# Side-chain requirements of an antibody site on ribosomal protein bL17

A surface that places hydrocarbon among many positive charges poses a double problem: a binder must cover the nonpolar groups without stranding charged ones away from water. The target here, the bacterial large ribosomal subunit protein bL17, presented such a surface, with isoleucine and leucine on its strands and lysine and arginine around them. The binder was an antibody Fv. All structures were computed rather than measured, as was every judgement that a change raised, lowered or preserved binding.

Target sequence: MRHRKDIRKLGRTKAHRKALIRNMAISFFQYGKIETTESKAKELKRTVESIISLGKKGDLASYRKINAIINHKPTLKKIKEIAERYKDRNGGYTQIIKLSSRKGDNAEQAIIKLV

Starting Fv: VH: QVQLVQSGAEVKKPGSSVKVSCKASGGTLRNSAISWVRQAPGQGLEWMGWIISSFEKVNYAQKFQGRVIITADESSNTAYMELNSLKSEDTAVYYCAKQKLEVDPGGFVTISDDEMIWGQGTMVTVSS VL: DIVLTQTPLSLPVSLGDQASISCRSSQSLLSSKGNNYLHWYLQKPGQSPKLLIYKASNRASGVPDRFSGSGSGTDFTLKISRVEAEDLGVYFCSQDFSTDDITFGAGTKLELK

Structure prediction before any mutation:
């Protein structure tokens, strides 16, 4: 029998996490770079690279998927520009550098940027 | 071979500023972390800060925070260190040093530890 | 700030002697991944420092195998199995455990008796 913790609380935690990643992605596409924790940068990398791959595909279904994630018109325009920039590249659109101490705590800083 | 060539020696008065340059040849600053380290006469080494121009990131040693400005110009392949409000204890040889950036097995960019290229040093003398 | 204490500050030797230099850190330099972020440099008179040993025990490219580094956490040692004339100069340990707090030891002068 599974642990019966509050499923609404877990759903709100997932929704909060999704909103956090969405807001970081908007900032990332606006500036081409953000500074955040190592764990957040790693998670953001997956989302941003998926969005760029969809933007490169360029069909209406792909942009509807992007809009379901981002839901921010100025950012959708920016994503179109960025996808064109990487039209000849297959993956690896971002880099992350580690900048924090090597103690391995979750406060370690990183920068994620477009290549 | 990558080389770092620094600007020439300077004599400064207390309260003034100095800007030392560090030009890379045989490689690009873009793939590098550039540190600035000084050495007072007959004394040890003191780290001042580094720049990673490709990530637009600068870190300063706490001791120099607010007095030092480290910049890089990728078009001229040159890093700069400016030290303000000079005092006699700032008399030292100032070095730039380059480490390459690499990708670790986890896919992260890190500053490499296995190689460090040093400039020839720039003597800065602060005297009344 | 992480303080590095080197001993001795001066080490007179004859050529062919074994030399041993200690570096003690005020905090552990051992990362969660098992790396020790302690490095050794040699500065010959009138020259810039040159990297000898990185991450406590790894020789940099071109460094002779008579140089070895050991230690972990807070206590580190550089050994030269047989001192040659080209080995004379000042040895520094350095730590970069945190990328915003890089420090050096005071140095050990290796010199002829």
């Amino acid at each position: 029998m599974r642990h019966r913790k509050d499923i609404r609380k877990l759903g709100r935690t997932k929704a909060h996490r999704k909103a956090l990643i969405r807001n970081m992605a908007i900032s990332f596409f606006q500036y081409g770079k953000i500074e955040t924790t190592e764990s957040k940068a790693k998670e953001l990398k997956r989302t941003v690279e998926s969005i760029i791959s969809l933007g490169k595909k360029g069909d209406l279904a792909s942009y509807r998927k992007i809009n379901a994630i981002i839901n921010h018109k100025p950012t959708l325009k920016k994503i179109k520009e960025i996808a064109e920039r990487y039209k000849d590249r297959n993956g690896g659109y971002t880099q992350i550098i580690k900048l924090s101490s090597r103690k391995g705590d979750n406060a370690e800083q990183a920068i994620i940027k477009l290549v | 071979q990558v080389q770092l060539v620094q600007s020439g020696a300077e004599v400064k008065k207390p309260g003034s500023s100095v800007k030392v340059s560090c030009k890379a040849s045989g490689g690009t600053l873009r793939n590098s972390a550039i540190s600035w380290v000084r050495q007072a006469p007959g004394q040890g080494l003191e780290w001042m800060g580094w720049i990673i121009s490709s990530f637009e990131k600068v870190n300063y040693a706490q001791k120099f925070q607010g007095r030092v400005i480290i910049t890089a110009d990728e078009s001229s392949n040159t890093a700069y260190m400016e030290l303000n409000s000079l005092k006699s204890e700032d008399t030292a040889v100032y070095y730039c040093a380059k480490q390459k950036l690499e990708v670790d097995p986890g896919g992260f960019v890190t500053i490499s530890d296995d190689e460090m290229i040093w400039g020839q040093g720039t003597m800065v003398t602060v005297s009344s | 700030d992480i303080v590095l204490t080197q001993t001795p500050l001066s080490l007179p030797v004859s050529l062919g002697d074994q030399a041993s230099i200690s570096c003690r850190s005020s905090q552990s330099l051992l990362s969660s991944k098992g790396n020790n972020y302690l490095h050794w440099y040699l500065q010959k008179p009138g020259q810039s420092p040159k990297l000898l040993i990185y991450k406590a025990s790894n020789r940099a490219s071109g460094v002779p195998d008579r140089f070895s580094g050991s230690g972990s956490g807070t206590d580190f040692t550089l050994k030269i199995s047989r001192v040659e004339a080209e080995d004379l100069g000042v040895y520094f340990c350095s730590q970069d455990f945190s990328t915003d707090d890089i420090t050096f030891g005071a140095g050990t002068k290796l010199e002829l008796k």

Residues were numbered sequentially along each chain, not by an antibody convention. In the starting model, heavy-chain CDR-H2 and CDR-H3 covered the target's strand residues Q95 to L99, while the light chain met the following loop around target R102. Each trial was made from, and compared with, the best design so far, called the template.

## Trial 1

For the variant combining heavy-chain F55P with light-chain D96I/T99R, the predicted strength of binding fell sharply. No reliable complex was modelled. In the template, heavy-chain F55 in CDR-H2 lay against target Q95, I96, I97, I111 and K113. In CDR-L3, light-chain D96 formed a salt bridge with target R102, and light-chain T99 hydrogen-bonded to the backbone of target L99. Losing the ring, losing the acid or adding positive charge could each have been responsible.

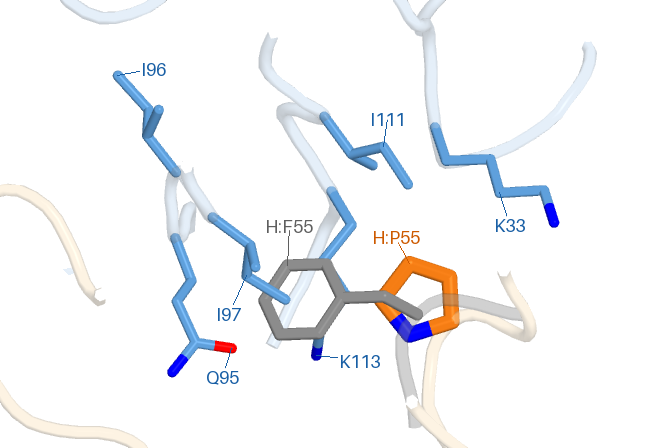
Heavy-chain F55P near target K33, Q95, I96, I97, I111 and K113, with the old side chain gray, the new one orange and target residues blue. In every panel, a dashed line is a polar contact in that particular model; the description keeps to bonds found in a majority of the models.

## Trial 2

Heavy-chain F55Y/F108L with light-chain S32A greatly weakened predicted binding, and the complex could not be placed with confidence. Besides adding a hydroxyl to heavy-chain F55, this trial removed the CDR-H3 ring that had rested against target E38, K42, I96 and K98. Light-chain S32 had bonded to target R102 through its backbone, which alanine could in principle also do, so the aromatic positions were the likelier causes.

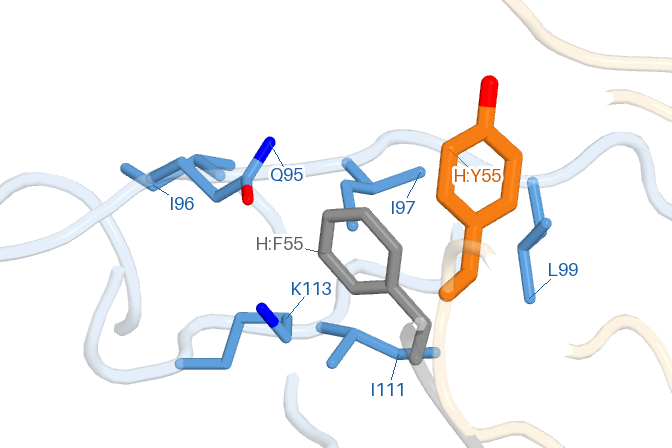
Heavy-chain F55Y near target Q95, I96, I97, L99, I111 and K113.

## Trial 3

For heavy-chain S112A, the computed verdict on binding was neutral. Neither side chain at this CDR-H3 position made lasting contact with the target, suggesting that the hydroxyl was dispensable. Some contacts elsewhere changed, including the loss of those from light-chain S31 and Y37 to target R102, with little net effect. The starting design remained the template.

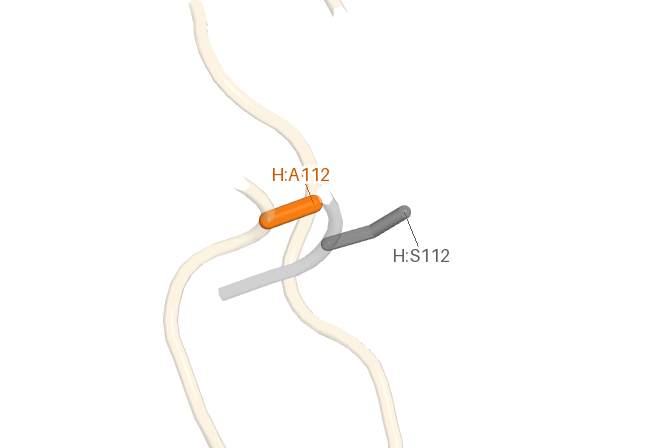
Heavy-chain S112A, with no target residue near enough to be drawn.

## Trial 4

With heavy-chain F55Y alone, predicted binding dropped steeply, and no dependable pose emerged. Tyrosine differs from phenylalanine only by a hydroxyl. The original ring sat among target I96, I97 and I111, flanked by Q95 and K113, where an added polar group may have lacked room or a hydrogen-bonding partner. This substitution was sufficient to account for the loss in trial 2.

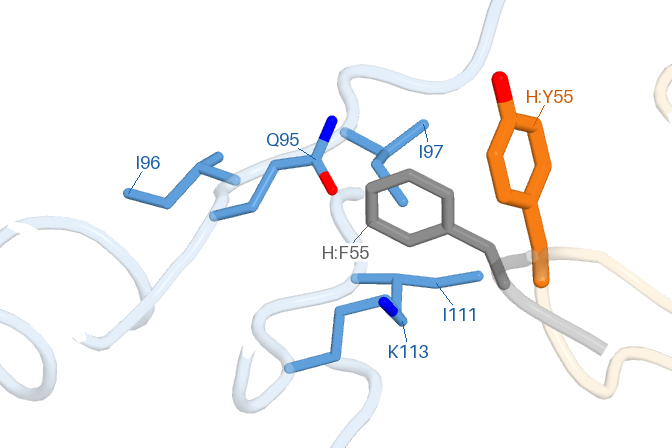
Heavy-chain F55Y near target Q95, I96, I97, I111 and K113.

## Trial 5

Heavy-chain F108Y/S112A with light-chain F97W improved predicted binding, and the variant became the template. Heavy-chain Y108 kept contact with target K42 and I96 but not E38 or K98. Beside it, the backbones of heavy-chain G106 and G107 gained hydrogen bonds to target K45 and I96, respectively. Heavy-chain D104 lost its salt bridge to target K98, and heavy-chain V109 its backbone bond to the same residue. Light-chain W97 still touched target R102, though without the former backbone bond or the contact with target K103.

CDR-H3 thus appeared to have settled differently along the strand and helix. Since heavy-chain S112A had been neutral alone, the aromatic substitutions were the more plausible contributors, but their effects could not be separated.

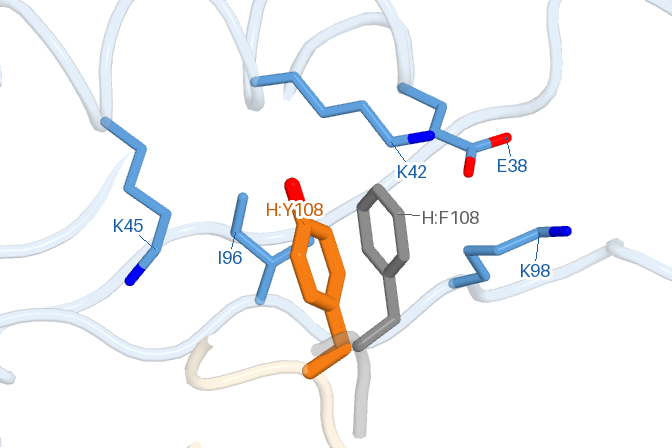
Heavy-chain F108Y near target E38, K42, K45, I96 and K98.

## Trial 6

For heavy-chain R30N/Y108A with light-chain T99L, the predicted verdict was strongly unfavorable. The model gave no trustworthy arrangement of the complex. Removing heavy-chain R30 in CDR-H1 might have relieved repulsion from target K113. However, heavy-chain Y108A removed the ring covering target K42 and I96, and light-chain T99L replaced a polar residue that had hydrogen-bonded to the backbone of target L99. No single cause was isolated.

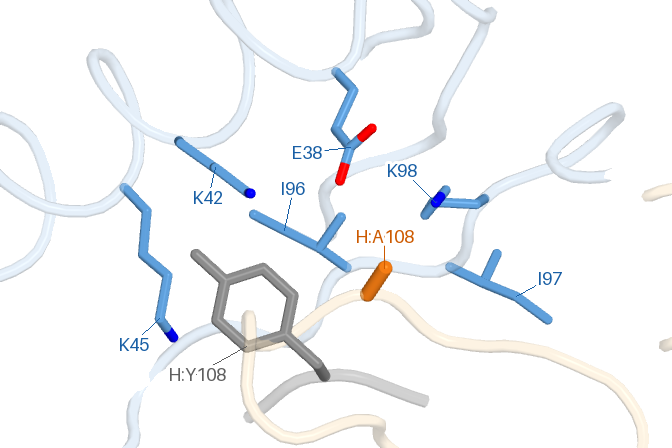
Heavy-chain Y108A laid onto the template's pose, near target E38, K42, K45, I96, I97 and K98.

## Trial 7

For the variant carrying heavy-chain F55L/Y108W and light-chain S98Q, computed binding strength declined markedly, leaving the pose unresolved. Light-chain S98 had no persistent target contact in the template, whereas both heavy-chain rings did. Leucine may have covered the patch around target I97 and I111 less fully, or tryptophan may have been too bulky beside target K42 and I96.

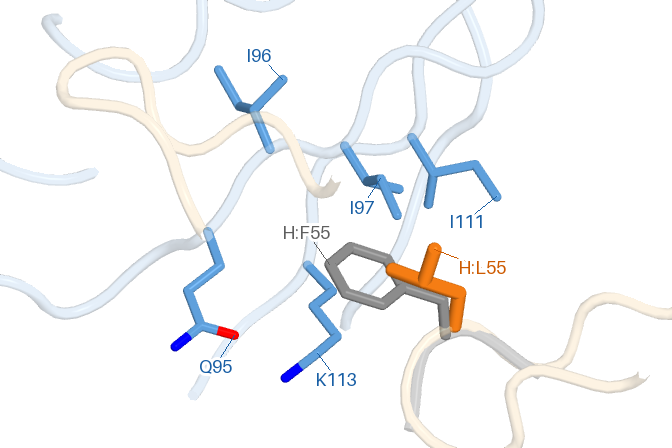
Heavy-chain F55L laid onto the template's pose, near target Q95, I96, I97, I111 and K113.

## Trial 8

Heavy-chain Y108T weakened predicted binding. Threonine touched target I96 and K98 but no longer reached K42, and the backbone bonds of heavy-chain G106 and G107 disappeared. Renewed contacts from heavy-chain I52 and L101 to target I97, and a restored backbone bond from heavy-chain V109 to target K98, did not compensate. A short, branched side chain probably could not span strand and helix as the ring had.

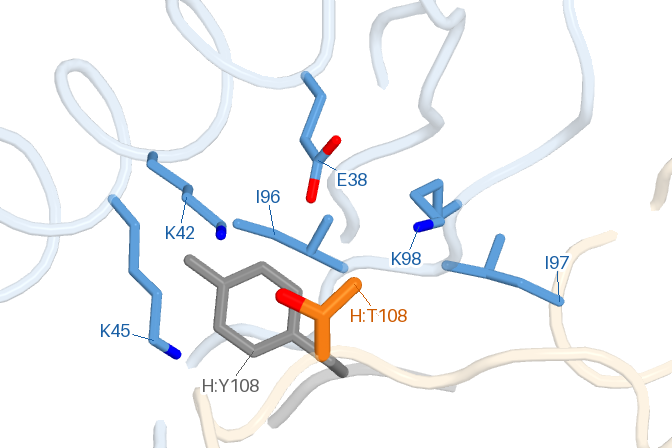
Heavy-chain Y108T near target E38, K42, K45, I96, I97 and K98.

## Trial 9

For heavy-chain A33M, the computed verdict was favorable, and this variant became the template. Neither residue at this CDR-H1 position made sustained contact with the target, so the contacts did not explain the gain. Methionine may have filled space within the antibody and supported neighboring loops, although this remained conjecture.

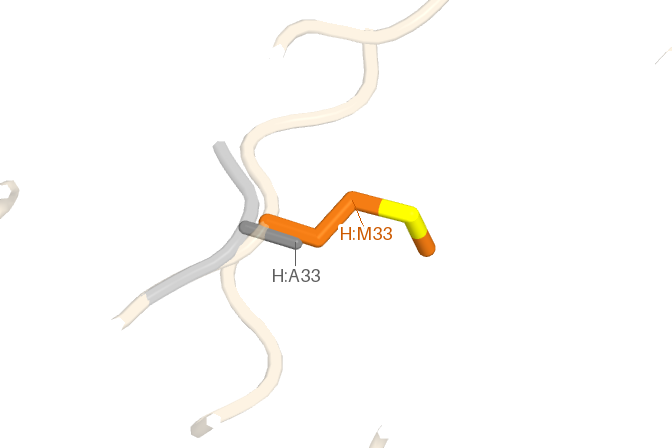
Heavy-chain A33M, with no target residue within drawing range.

## Trial 10

For heavy-chain F55Y/G106R/I111L, the predicted strength of binding fell greatly. The pose shifted, and heavy-chain Y55 retained only target I97 from the patch that phenylalanine had covered. Heavy-chain E56 lost its salt bridge to target K33. Heavy-chain R106 paired with target E108 in place of glycine's backbone bond to target K45, while heavy-chain L111, at a position previously free of steady contacts, grazed target R102. The new salt bridge did not rescue a design carrying the tyrosine already disfavored in trial 4.

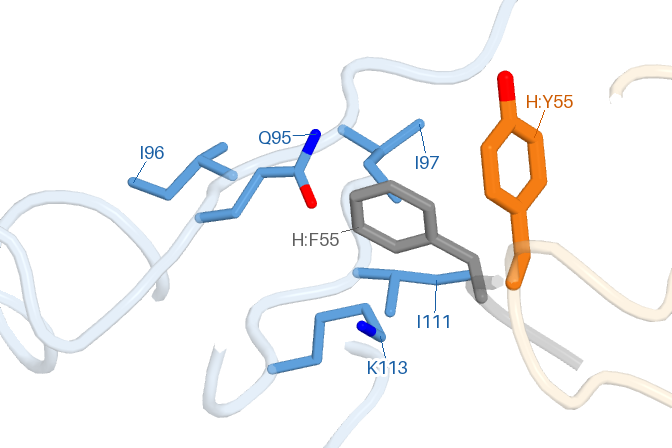
Heavy-chain F55Y near target Q95, I96, I97, I111 and K113.

## Trial 11

Heavy-chain F55L with light-chain S98N/D100S severely weakened predicted binding, and no convincing complex was obtained. Light-chain S98 and D100 had only brushed target S100 and K103, respectively. Heavy-chain F55 had been far more extensively engaged, making the loss of its flat ring the likelier explanation, though not an isolated one.

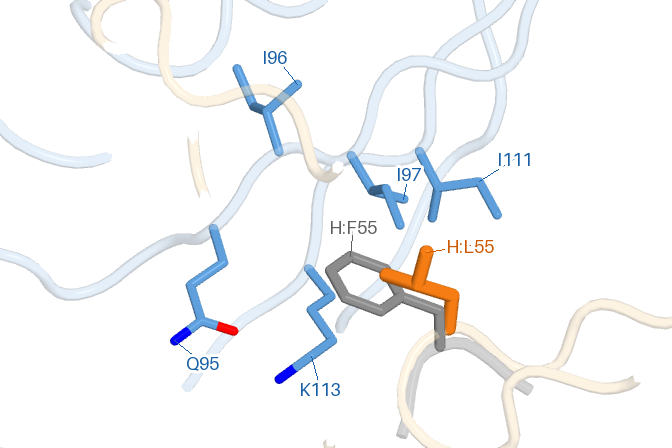
Heavy-chain F55L laid onto the template's pose, beside target Q95, I96, I97, I111 and K113.

## Trial 12

For heavy-chain F55L/L101A with light-chain S98L, the computed verdict was again strongly unfavorable, with the pose uncertain. Heavy-chain L101 had made only marginal contact with target I97, as had light-chain S98 with target S100. Heavy-chain F55L had now accompanied large losses alongside different partners, suggesting that hydrophobicity alone did not satisfy this position.

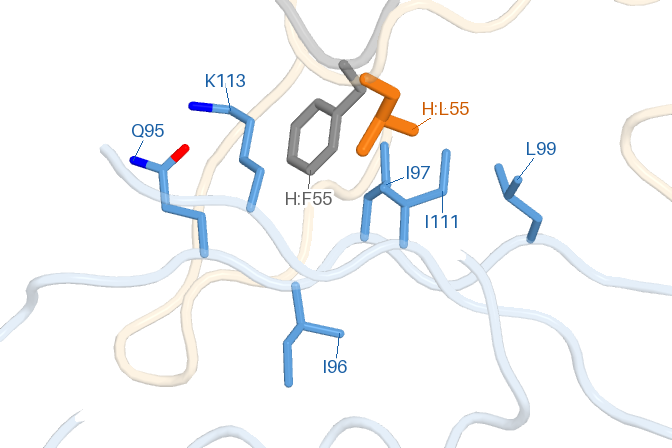
Heavy-chain F55L laid onto the template's pose, near target Q95, I96, I97, L99, I111 and K113.

## Trial 13

For light-chain D96S/S98F/D100N, predicted binding strength was essentially preserved, and the template was kept. Light-chain D96 no longer held its original salt bridge in this template, and serine likewise made no steady contact. Light-chain F98 lay against target S101 and R102, where serine had only skimmed target S100. Light-chain N100 lightly touched target R102 instead of K103. That two acids could be removed and a ring added with so little net effect suggested a permissive edge of the interface.

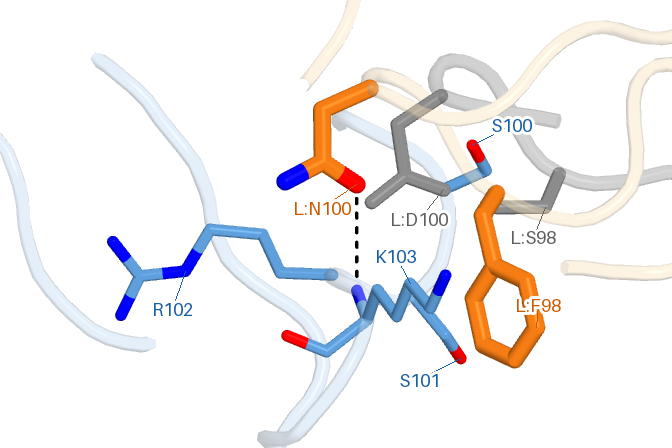
Light-chain D100N and S98F near target S100, S101, R102 and K103.

## Trial 14

Heavy-chain Y108R/V109E with light-chain W97F greatly weakened predicted binding. The pose moved, and heavy-chain R108 formed a salt bridge with target E38 but lay close to the like charges of K42 and K98. Heavy-chain E109 hydrogen-bonded to target Q95 and made backbone bonds to I96 and K98, yet brought a carboxylate to the nonpolar patch around I97 that valine had covered. Light-chain F97 contacted target S101, where tryptophan had grazed S100. The links from heavy-chain E56 to target K33 and heavy-chain G106 to target K45 were lost. Repulsion and the cost of shielding charges from water plausibly outweighed the new bonds.

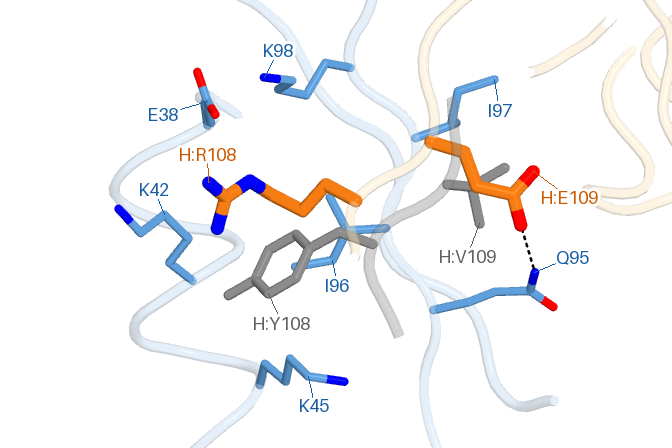
Heavy-chain V109E and Y108R near target E38, K42, K45, Q95, I96, I97 and K98.

## Trial 15

For light-chain D100N, the predicted verdict was neutral, and the substitution was not retained. Aspartate had made glancing contact with target K103, and asparagine made no lasting contact. As in trial 13, this peripheral charge appeared to contribute little.

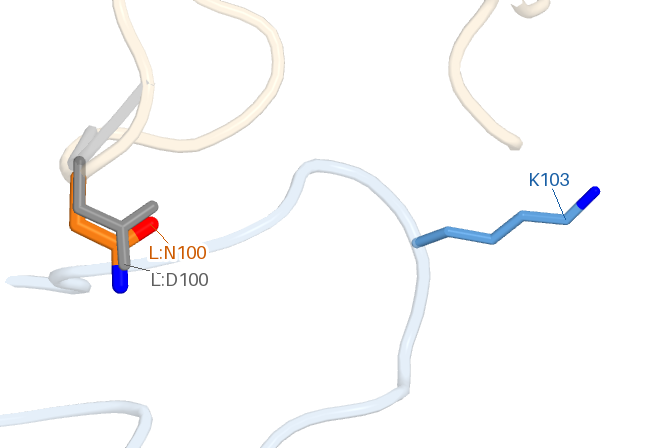
Light-chain D100N near target K103.

## Trial 16

With heavy-chain K57R, computed binding strength remained about the same, and the template stood. Arginine preserved lysine's salt bridge to target E35 and its contact with target L99 and I111, presumably because both offer a hydrocarbon stem ending in a positive charge. New contacts from light-chain W97 to target K103 and light-chain T99 to the backbone of target L99 brought no evident advantage.

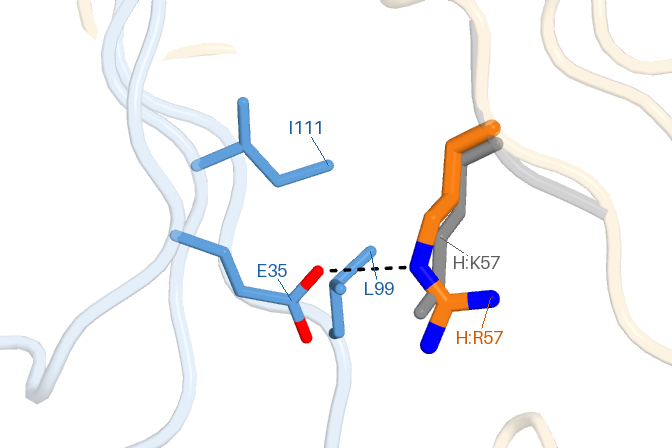
Heavy-chain K57R near target E35, L99 and I111.

## What the predictions favored

The best design was that of trial 9, carrying heavy-chain A33M/F108Y/S112A and light-chain F97W. Its interface was modelled with confidence, and its predicted binding was far better than that of the starting Fv.

Final Fv: VH: QVQLVQSGAEVKKPGSSVKVSCKASGGTLRNSMISWVRQAPGQGLEWMGWIISSFEKVNYAQKFQGRVIITADESSNTAYMELNSLKSEDTAVYYCAKQKLEVDPGGYVTIADDEMIWGQGTMVTVSS VL: DIVLTQTPLSLPVSLGDQASISCRSSQSLLSSKGNNYLHWYLQKPGQSPKLLIYKASNRASGVPDRFSGSGSGTDFTLKISRVEAEDLGVYFCSQDWSTDDITFGAGTKLELK

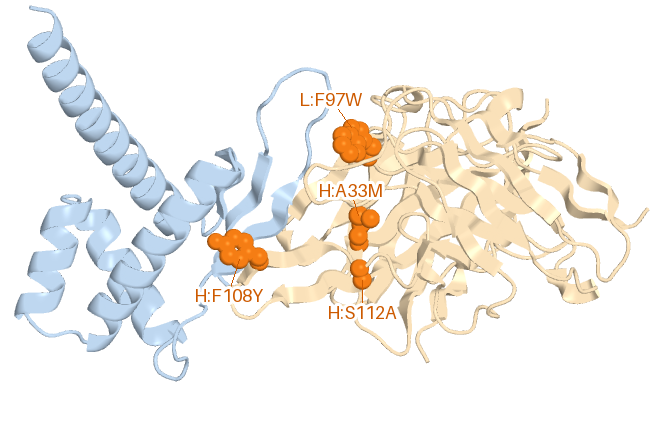
The final complex, with the target pale blue, the binder pale orange and side chains that differ from the start as orange spheres.

The predictions favored an interface carried mainly by the heavy chain. Position 55 called for phenylalanine against the target's Q95, I96, I97, I111 and K113. Heavy-chain position 108 favored a ring, tyrosine in the best design, spanning target I96, K42 and K45. Beside it, heavy-chain G106 and G107 supplied backbone hydrogen bonds, and nonpolar V109 lay along the strand. At the rim, acidic heavy-chain E56 paired with target K33, and either lysine or arginine at heavy-chain position 57 suited target E35. Methionine was preferred to alanine at heavy-chain position 33 despite lying outside the contacts, while light-chain positions 96, 98 and 100 tolerated change.

The predictions argued against tyrosine at heavy-chain position 55 and threonine at 108. On evidence from combined substitutions only, they also disfavored leucine or proline at heavy-chain position 55 and charged residues at 108 and 109. Despite its many basic residues, this site appeared to reward closely fitted nonpolar cover and backbone hydrogen bonds more than additional salt bridges.